# Antibody Fv variants against a Lactobacillaceae phage protein

Target, a phage protein from Lactobacillaceae: MNNETEVSQREMLKIIGIFRKNGFKGEYETFERSKENEGEYFVVVTDENTHIKGLFKANLTDGVVSFQHVLDDHNTVA

Starting Fv, with heavy (H:) and light (L:) chains each numbered sequentially: VH: QVQLVQSGAEVKKPGASVKVSCKAFGYTFTNQNIHWVRQAPGQGLEWVGWINGNSGNTNYAQKFQGRVTMTRDTSISTAYMELSRLRSDDTAVYYCARSVVFLNILLHWGQGTMVTVSS VL: DIQMTQSPSSVSASVGDRVTIACRASESIDHLLNWYQQRPGKAPQLLIYADSMLQSGVPSRFSGSGSGTDFTLTINSLQPEDFATYYCQQFDWDPLTFGGGTKLEIK

This is the structural model for those sequences.
Amino acid sequence: MNNETEVSQREMLKIIGIFRKNGFKGEYETFERSKENEGEYFVVVTDENTHIKGLFKANLTDGVVSFQHVLDDHNTVA
Amino acid sequence: QVQLVQSGAEVKKPGASVKVSCKAFGYTFTNQNIHWVRQAPGQGLEWVGWINGNSGNTNYAQKFQGRVTMTRDTSISTAYMELSRLRSDDTAVYYCARSVVFLNILLHWGQGTMVTVSS
Amino acid sequence: DIQMTQSPSSVSASVGDRVTIACRASESIDHLLNWYQQRPGKAPQLLIYADSMLQSGVPSRFSGSGSGTDFTLTINSLQPEDFATYYCQQFDWDPLTFGGGTKLEIK
């Protein structure tokens, strides 16, 4: 039985592609599917240029990526 | 920066066991997997298995089933690999490396631990 | 198990050259292949993941291409620091398997 927020390898690669198409490059830590919004994912990623770790939303349907919060090393809202 | 720091070199006799540690820095240990990969002197890379930092679930290459045990201690962000019933062809550098869970891309690697098995 | 075959096993080239390294999977792995660089005496480092995605901090002279069973790593304008052994690795199925490596020697 899959965790309802669990993201497949194929989905993760598609999400990474969306980030890169939007000009963002970074080091990805976690991927979670939104329980509330179909096609929406939460991604923890560190920006390769600023080294700031953030929580992002990504939508596979429209290809939109949006920054949510800066995170500390323990993935809590800084 | 992400860093994986491994325990020091080991010299063992055939039949003994070795336990190598891998301490993680710069990311939340429980969010990712730790893989173990070995490299015999002058040879290529061979995957041993992975452990999930959160659940402790493991997956071992068939070659090592029954001889390898991977564990972790989440309180100190450390993974361990124990290999038992050592023989001379287990002589290798043992690396730990991290990946996103379910995405087996080995993002960062430890410095390696030389394990020498000799009579 | 998916077997990965690399060629050539070694190559000599000059600074500024374009070098290609091949990797073949025993069965289709889609784009699920990584490339690693290992400098002498050092741990491997990720260069390219999922066939063609450049890892953070890797110079743009490195590129990957291919799909299915046949993949290439290309280094444009070879630099002295590129002296290393290069490994491909599939991540389609456990066990993860690596190619035998390609040693790049700089003339």
């Amino acid at each position: 039985m899959n965790n309802e927020t669990e993201v497949s390898q194929r989905e993760m690669l598609k999400i990474i592609g969306i980030f890169r198409k939007n000009g963002f490059k970074g080091e990805y830590e976690t991927f979670e599917r939104s329980k509330e919004n179909e096609g929406e994912y939460f991604v923890v990623v560190t920006d390769e240029n600023t080294h700031i770790k953030g929580l992002f939303k990504a939508n596979l349907t429209d290809g939109v990526v949006s920054f949510q919060h800066v995170l500390d090393d323990h993935n809590t809202v800084a | 920066q992400v860093q994986l720091v491994q325990s020091g070199a080991e010299v063992k006799k055939p039949g003994a066991s070795v336990k190598v540690s891998c301490k993680a820095f710069g990311y939340t240990f429980t969010n990712q997997n730790i893989h173990w990969v070995r490299q015999a002197p002058g040879q290529g890379l061979e995957w041993v298995g992975w452990i999930n930092g959160n659940s402790g679930n493991t997956n071992y290459a068939q070659k090592f089933q029954g001889r390898v045990t991977m564990t972790r201690d989440t309180s100190i962000s450390t993974a361990y690999m124990e290999l038992s019933r050592l023989r001379s062809d287990d002589t290798a550098v043992y690396y730990c490396a991290r990946s996103v869970v379910f995405l087996n891309i080995l993002l960062h690697w430890g410095q390696g631990t030389m394990v020498t098995v000799s009579s | 198990d998916i077997q990965m075959t690399q060629s050539p096993s070694s190559v000599s080239a000059s600074v500024g050259d374009r070098v290609t390294i091949a990797c073949r999977a025993s069965e289709s792995i889609d784009h699920l292949l990584n490339w690693y660089q290992q400098r002498p005496g050092k741990a491997p480092q990720l260069l390219i993941y999922a066939d063609s995605m450049l890892q953070s901090g890797v110079p743009s002279r490195f590129s990957g291409s291919g799909s299915g069973t046949d993949f290439t790593l290309t280094i444009n304008s070879l630099q002295p620091e590129d002296f290393a052994t290069y490994y491909c690795q599939q991540f389609d199925w456990d066990p993860l398997t690596f190619g035998g490596g390609t040693k790049l020697e700089i003339k």

All structures and binding outcomes here were computed, not measured.

## 1. H:Y27L + L:L54Y

In the starting template, H:Tyr27 grazed target Glu29, Lys53 and Asp73, while the backbone of L:Leu54 hydrogen-bonded to target Arg20. After these substitutions, the interface was predicted to be less stable, and the template was kept. The mutant could not be placed reliably on the target, so its contacts offered no explanation and neither change could be singled out.

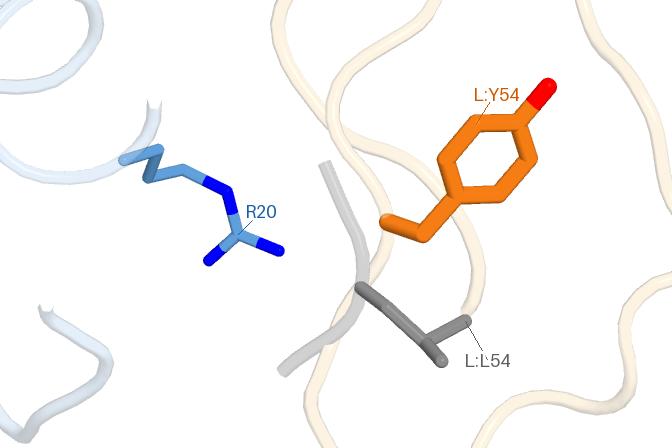
L:L54Y beside target Arg20, with the old side chain gray, the new one orange and target residues blue. These views use one predicted model apiece and draw its polar contacts as dashes; the discussion ignores those that don't recur across predictions.

## 2. H:Q32Y

H:Gln32, in CDR-H1, lay against target Glu29 and hydrogen-bonded to its backbone. Our calculations indicated that H:Q32Y strongly favored complex formation, and this mutant became the template.

H:Tyr32 still rested on Glu29 but bonded to the backbone of target Tyr28. Elsewhere, H:Asn104 gained a backbone hydrogen bond to target Gln9, and H:Asn31 and H:His108 gained packing, while H:Val100 and L:Ser56 lost some. Tyrosine probably suited the site by combining a broad, rigid ring with a longer polar reach.

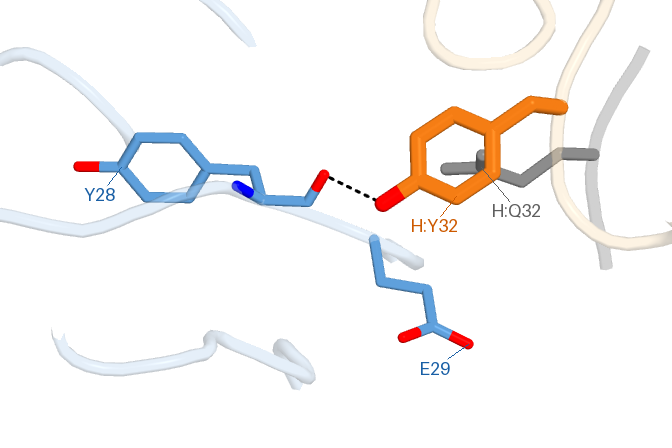
H:Q32Y with target Tyr28 and Glu29.

## 3. H:L103F + L:D92I

H:Leu103, in CDR-H3, nestled against target Gln9, Met12 and Leu13, and L:Asp92, in CDR-L3, formed a salt bridge with target Arg10. Predicted binding strength was far lower than for the template. No dependable pose emerged. The larger ring may have crowded the target helix, and isoleucine could not pair with arginine, but the two effects were not separated.

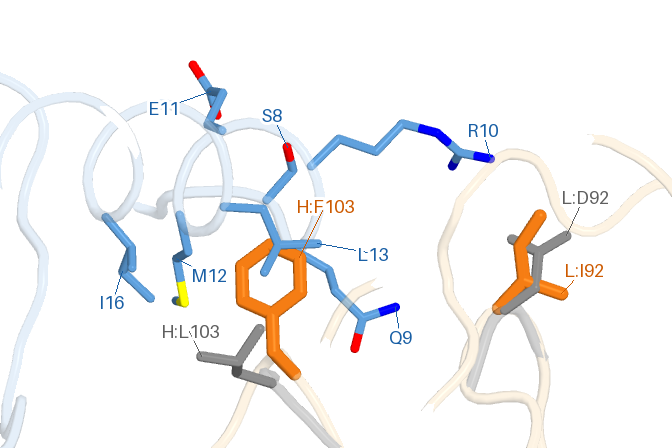
H:L103F + L:D92I overlaid on the template's pose, near target Gln9, Arg10, Met12 and Leu13.

## 4. L:D30Q + L:M53D

L:Asp30, in CDR-L1, was salt-bridged to target Arg10, and L:Met53, in CDR-L2, leaned on target Arg20. Modelled binding worsened sharply with this pair, and the binding geometry was uncertain. Glutamine removed a charge facing Arg10. Aspartate might seem a natural partner for Arg20, but it may have been too short and polar to replace methionine's packing.

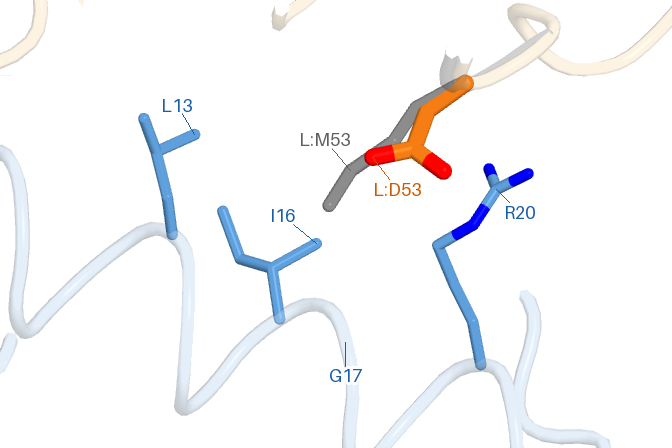
L:M53D overlaid on the template's pose, with target Leu13, Ile16, Gly17 and Arg20.

## 5. H:T28S + H:V100D

H:Thr28, in CDR-H1, made only light contact with target Glu29, Lys53 and Asp73, while H:Val100, in CDR-H3, sat against target Phe31. The computed interface was much less stable after the substitutions, with no trustworthy placement. Burying a carboxylate against an aromatic ring is generally costly, making H:V100D a plausible cause, although H:T28S could have contributed.

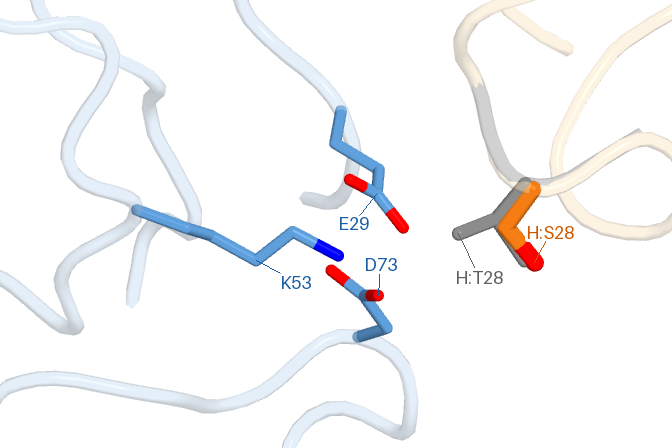
H:T28S overlaid on the template's pose, with target Glu29, Lys53 and Asp73.

## 6. L:F91A

L:Phe91, in CDR-L3, covered target Gln9 and Leu13 and made a backbone hydrogen bond to Gln9. Our calculations indicated that L:F91A strongly disfavored complex formation. The mutant's contacts could not be assigned with confidence. In this template, removing the ring probably left a space beside the helix that neighboring side chains did not fill.

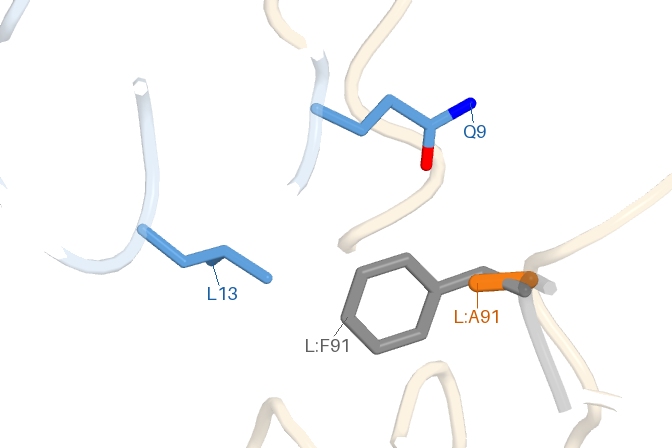
L:F91A with target Gln9 and Leu13.

## 7. L:L54K + L:F91Y

L:Leu54, in CDR-L2, held target Arg20 through its backbone, and L:Phe91 contacted target Gln9 and Leu13. Binding strength for this mutant was computed to be far below the template's, and its orientation was unresolved. Lysine may have repelled Arg20, or the added tyrosine hydroxyl may have fitted poorly against the helix.

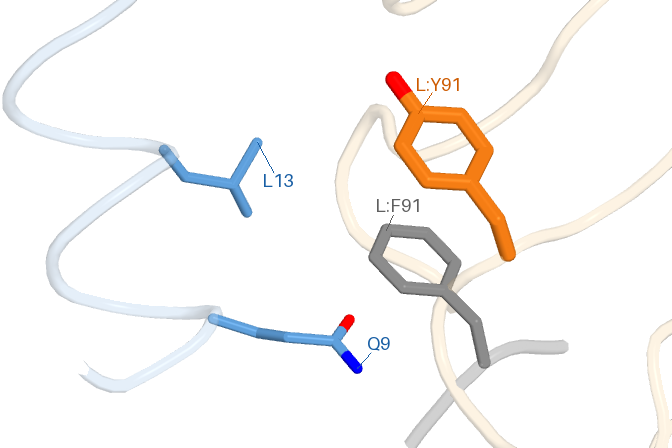
L:F91Y with target Gln9 and Leu13.

## 8. L:D30Q

L:Asp30, a salt-bridge partner of target Arg10, was now replaced alone. Predicted binding worsened greatly, again without a reliable pose. Glutamine can hydrogen-bond but is longer and neutral, so the charge pairing was probably what mattered. This substitution was enough to account for mutant 4, leaving the effect of L:M53D unknown.

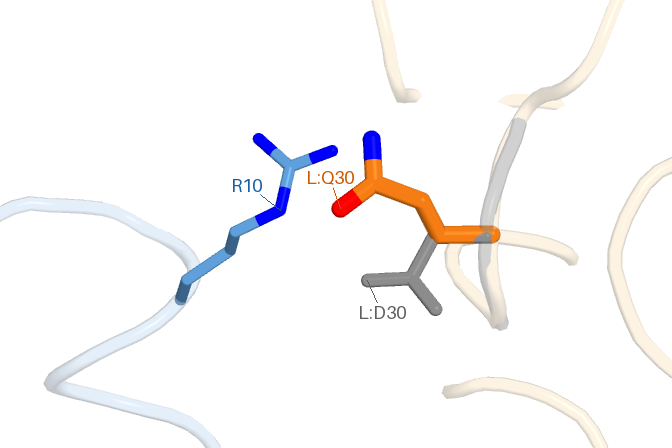
L:D30Q overlaid on the template's pose, with target Arg10.

## 9. L:M53F + L:D92G

L:Met53 lay along target Arg20, and L:Asp92 paired with target Arg10. The modelled interface was far less stable after these substitutions.

L:Phe53 contacted target Ile16 instead, and L:Gly92 had no persistent partner. The hydrogen bonds from H:Asn104 to target Gln9 and from L:Tyr49 to Arg20 also disappeared. One new hydrophobic contact apparently could not repay losses at both arginines.

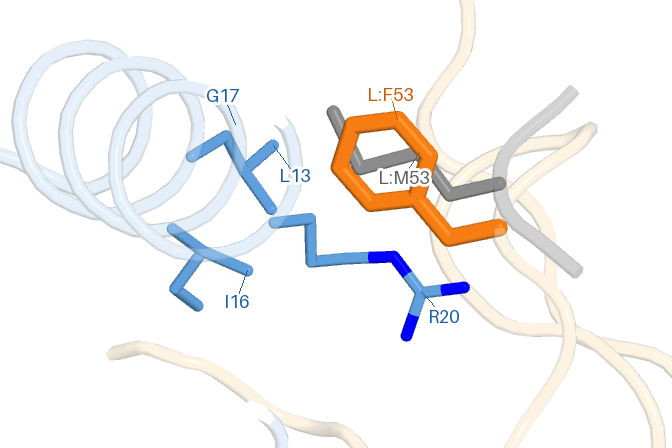
L:M53F with target Leu13, Ile16, Gly17 and Arg20.

## 10. H:N104K + L:F91A

H:Asn104, in CDR-H3, and L:Phe91 each made a backbone hydrogen bond to target Gln9, and the phenylalanine also rested on Gln9 and target Leu13. Our calculations indicated that the pair favored complex formation, and both substitutions entered the template.

Both backbone bonds survived. H:Lys104 and L:Leu32 now pressed against Gln9, and L:Tyr49 against Leu13. Since L:F91A alone had fared badly in the same template, H:N104K made the difference, perhaps because its long side chain replaced some of the ring's packing. Lysine was not tried with the ring still present.

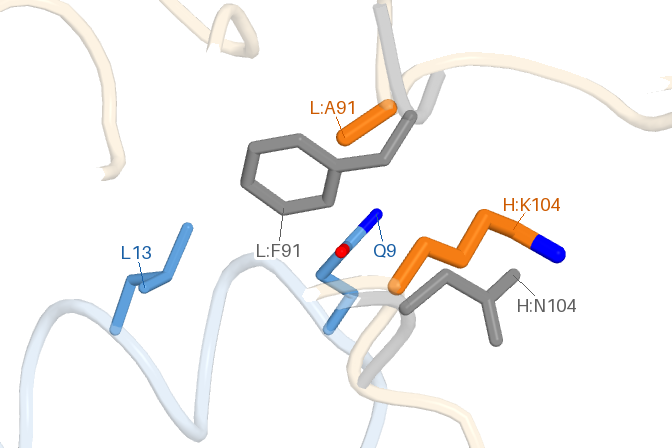
H:N104K + L:F91A with target Gln9 and Leu13.

## 11. H:F102D + L:H31N

H:Phe102, in CDR-H3, touched target Glu6 and Met12, whereas L:His31, in CDR-L1, had no consistent target contact. Predicted binding strength was higher than for the template, and both substitutions were carried forward.

H:Asp102 only brushed target Gln9 and Met12, and L:Asn31 remained unengaged. However, H:Thr28 gained hydrogen bonds to target Lys53 and the backbone of target Asp73, and H:Leu103 gained packing against Gln9. The benefit may have come from a subtle resettling of the loops, and could not be credited to either change alone.

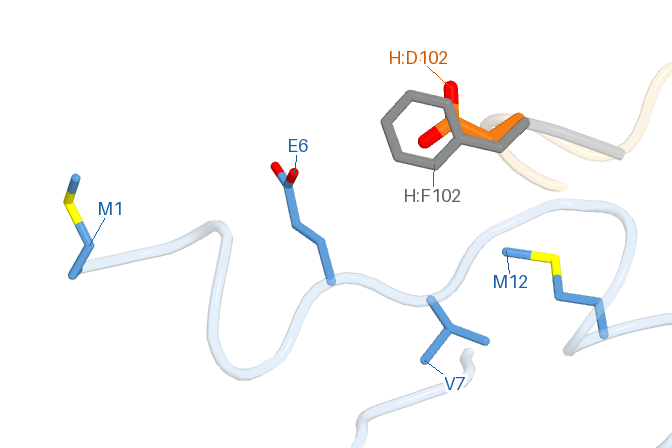
H:F102D with target Met1, Glu6, Val7 and Met12.

## 12. H:N31G + L:D30G

H:Asn31, in CDR-H1, hydrogen-bonded to target Glu29 and lay against it and target Thr30, while L:Asp30 paired with target Arg10. Computed binding worsened markedly with the two glycines.

Neither held a lasting contact, and the pose shifted. H:Thr28 lost its bond to Glu29, H:Val100 its packing with target Phe31, and H:Lys104 its packing with target Gln9. Removing anchors on both the strand and the helix probably loosened the whole interface.

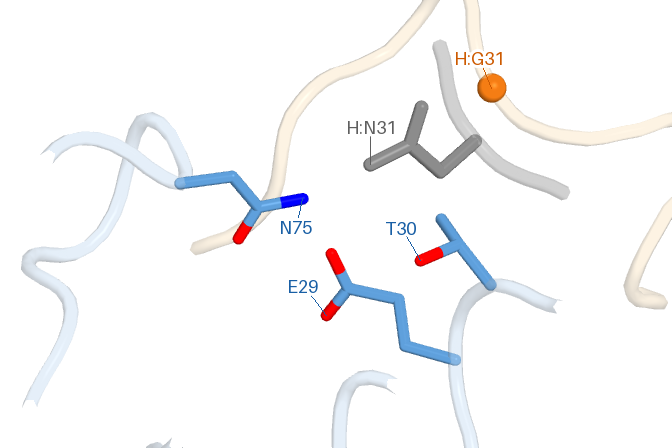
H:N31G with target Glu29, Thr30 and Asn75.

## 13. H:Y32W

H:Tyr32 bonded to the backbone of target Tyr28 and rested on target Glu29. The interface after H:Y32W was predicted to be much less stable.

H:Trp32 kept the packing but hydrogen-bonded to Glu29 instead. H:Thr28 lost its bonds to Glu29 and target Lys53, and H:His108 its packing with target Glu27. The bulkier indole probably displaced its neighbors. Of the three residues seen here, only tyrosine bonded to the Tyr28 backbone.

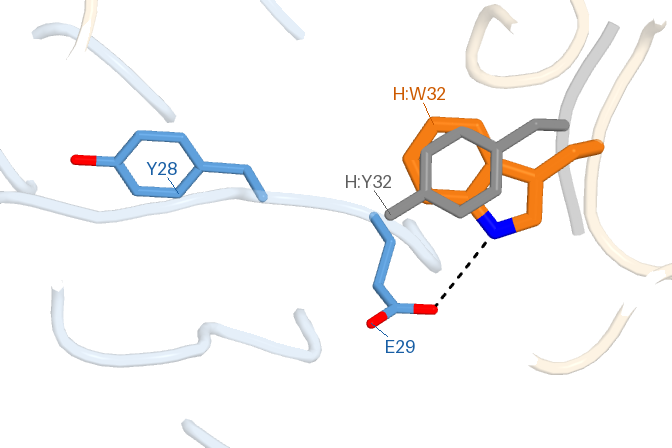
H:Y32W with target Tyr28 and Glu29.

## 14. H:L103I

H:Leu103 fitted against target Gln9, Met12 and Leu13. Our calculations indicated that H:L103I heavily disfavored complex formation. H:Ile103 retained only the Met12 contact. Isoleucine has the same volume as leucine but branches closer to the backbone, which suggested that this site depended on shape as well as hydrophobicity.

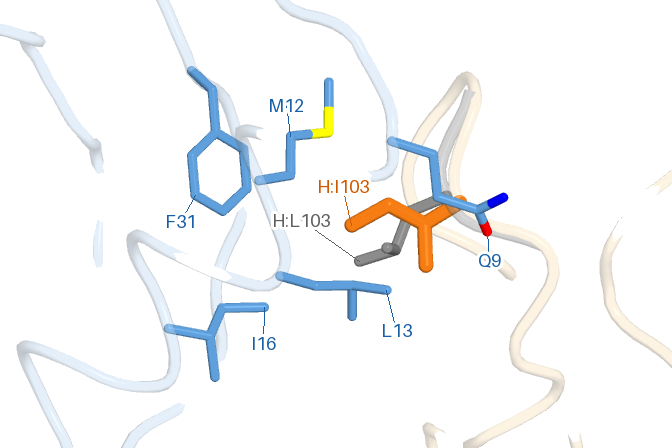
H:L103I with target Gln9, Met12, Leu13, Ile16 and Phe31.

## 15. H:H108E

H:His108, in CDR-H3, lay against target Glu27 and hydrogen-bonded to it. Expected binding strength was far lower than for the template, and no well-defined complex was obtained. The likely cause was repulsion, since the substitution replaced a hydrogen-bond donor with a second carboxylate next to Glu27.

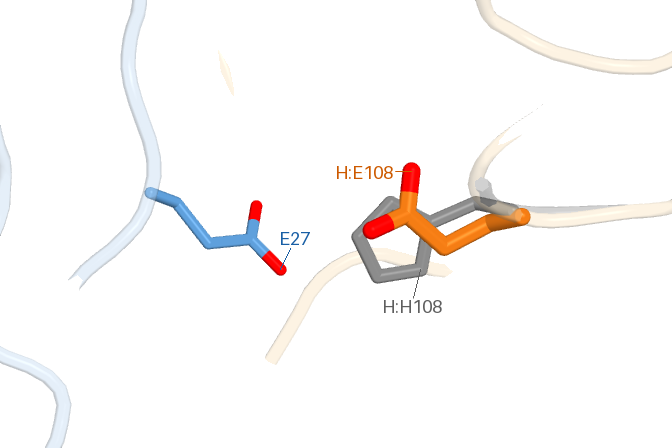
H:H108E overlaid on the template's pose, with target Glu27.

## 16. H:L103D

Aspartate replaced H:Leu103, which contacted Gln9, Met12 and Leu13 on the target helix. Modelled binding worsened steeply, leaving the mutant's position in doubt. A short, charged side chain would probably give up leucine's packing and shed water with no opposite charge to compensate.

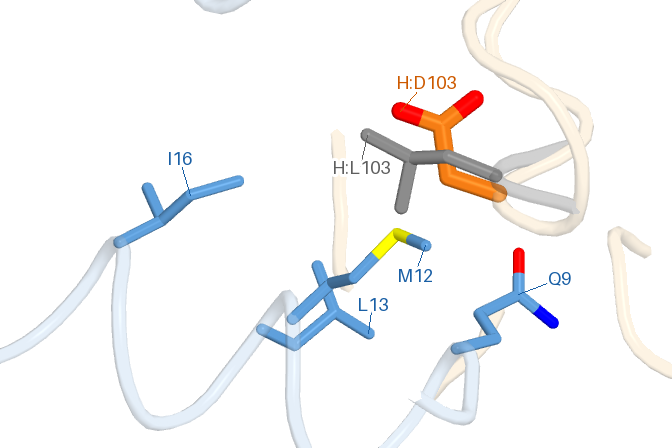
H:L103D overlaid on the template's pose, with target Gln9, Met12, Leu13 and Ile16.

## 17. H:R98I + H:L103F

H:Arg98, at the base of CDR-H3, formed a salt bridge with target Glu27, and H:Leu103 met target Gln9, Met12 and Leu13. The computed interface was far less stable, with no credible pose to inspect. Losing the salt bridge may have mattered, but H:L103F had also appeared in unfavorable mutant 3, and neither substitution was tried alone.

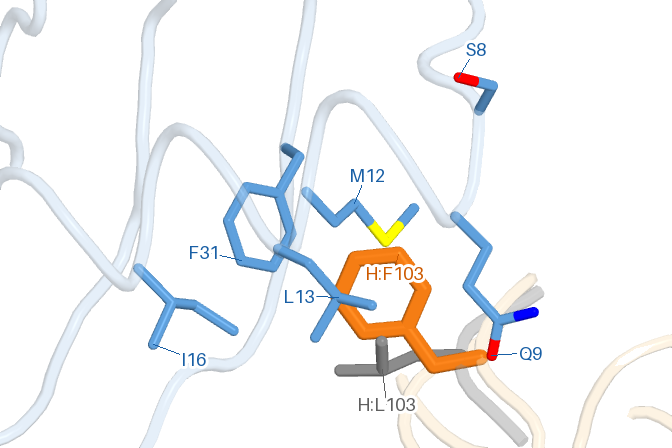
H:L103F overlaid on the template's pose, near target Gln9, Met12, Leu13 and Phe31.

## The final design

Mutant 11 was the best overall, carrying H:Q32Y + H:F102D + H:N104K + L:H31N + L:F91A. It was predicted to bind far better than the starting Fv, and its interface was modelled with confidence.

Final sequence: VH: QVQLVQSGAEVKKPGASVKVSCKAFGYTFTNYNIHWVRQAPGQGLEWVGWINGNSGNTNYAQKFQGRVTMTRDTSISTAYMELSRLRSDDTAVYYCARSVVDLKILLHWGQGTMVTVSS VL: DIQMTQSPSSVSASVGDRVTIACRASESIDNLLNWYQQRPGKAPQLLIYADSMLQSGVPSRFSGSGSGTDFTLTINSLQPEDFATYYCQQADWDPLTFGGGTKLEIK

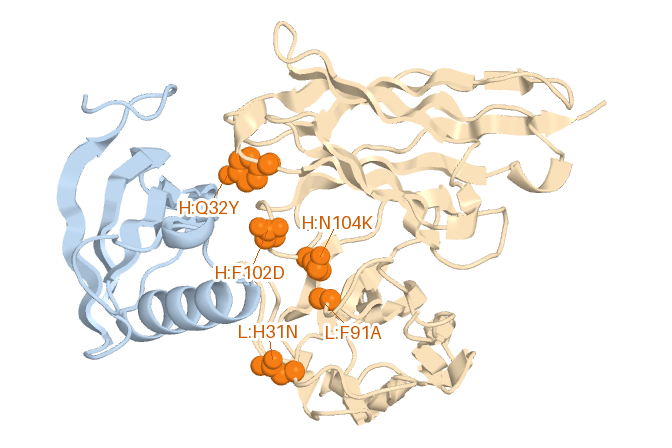
The whole final complex, with the target pale blue, the binder pale orange and side chains that differ from the start as orange spheres.

## What the predictions favored

Along the target's strands, the predictions favored hydrogen-bond donors around the acidic residues: H:Arg98 and H:His108 at Glu27, and H:Thr28 and H:Asn31 at Glu29. Tyrosine at H:32, reaching the backbone of target Tyr28, gave the clearest single gain. Nonpolar H:Val100 covered target Phe31.

On the helix, they favored leucine at H:103 against target Gln9, Met12 and Leu13, and aspartate at L:30 opposite target Arg10. Lysine at H:104 and alanine at L:91 worked as a pair around Gln9. L:Tyr49, L:Met53 and the L:Leu54 backbone held target Arg20, although their separate contributions were not established.

The predictions argued against an acid facing target Glu27 or the hydrophobic patch under H:103, a neutral residue at L:30, and alanine at L:91 without the accompanying lysine. Even conservative exchanges, leucine to isoleucine at H:103 and tyrosine to tryptophan at H:32, carried large predicted costs.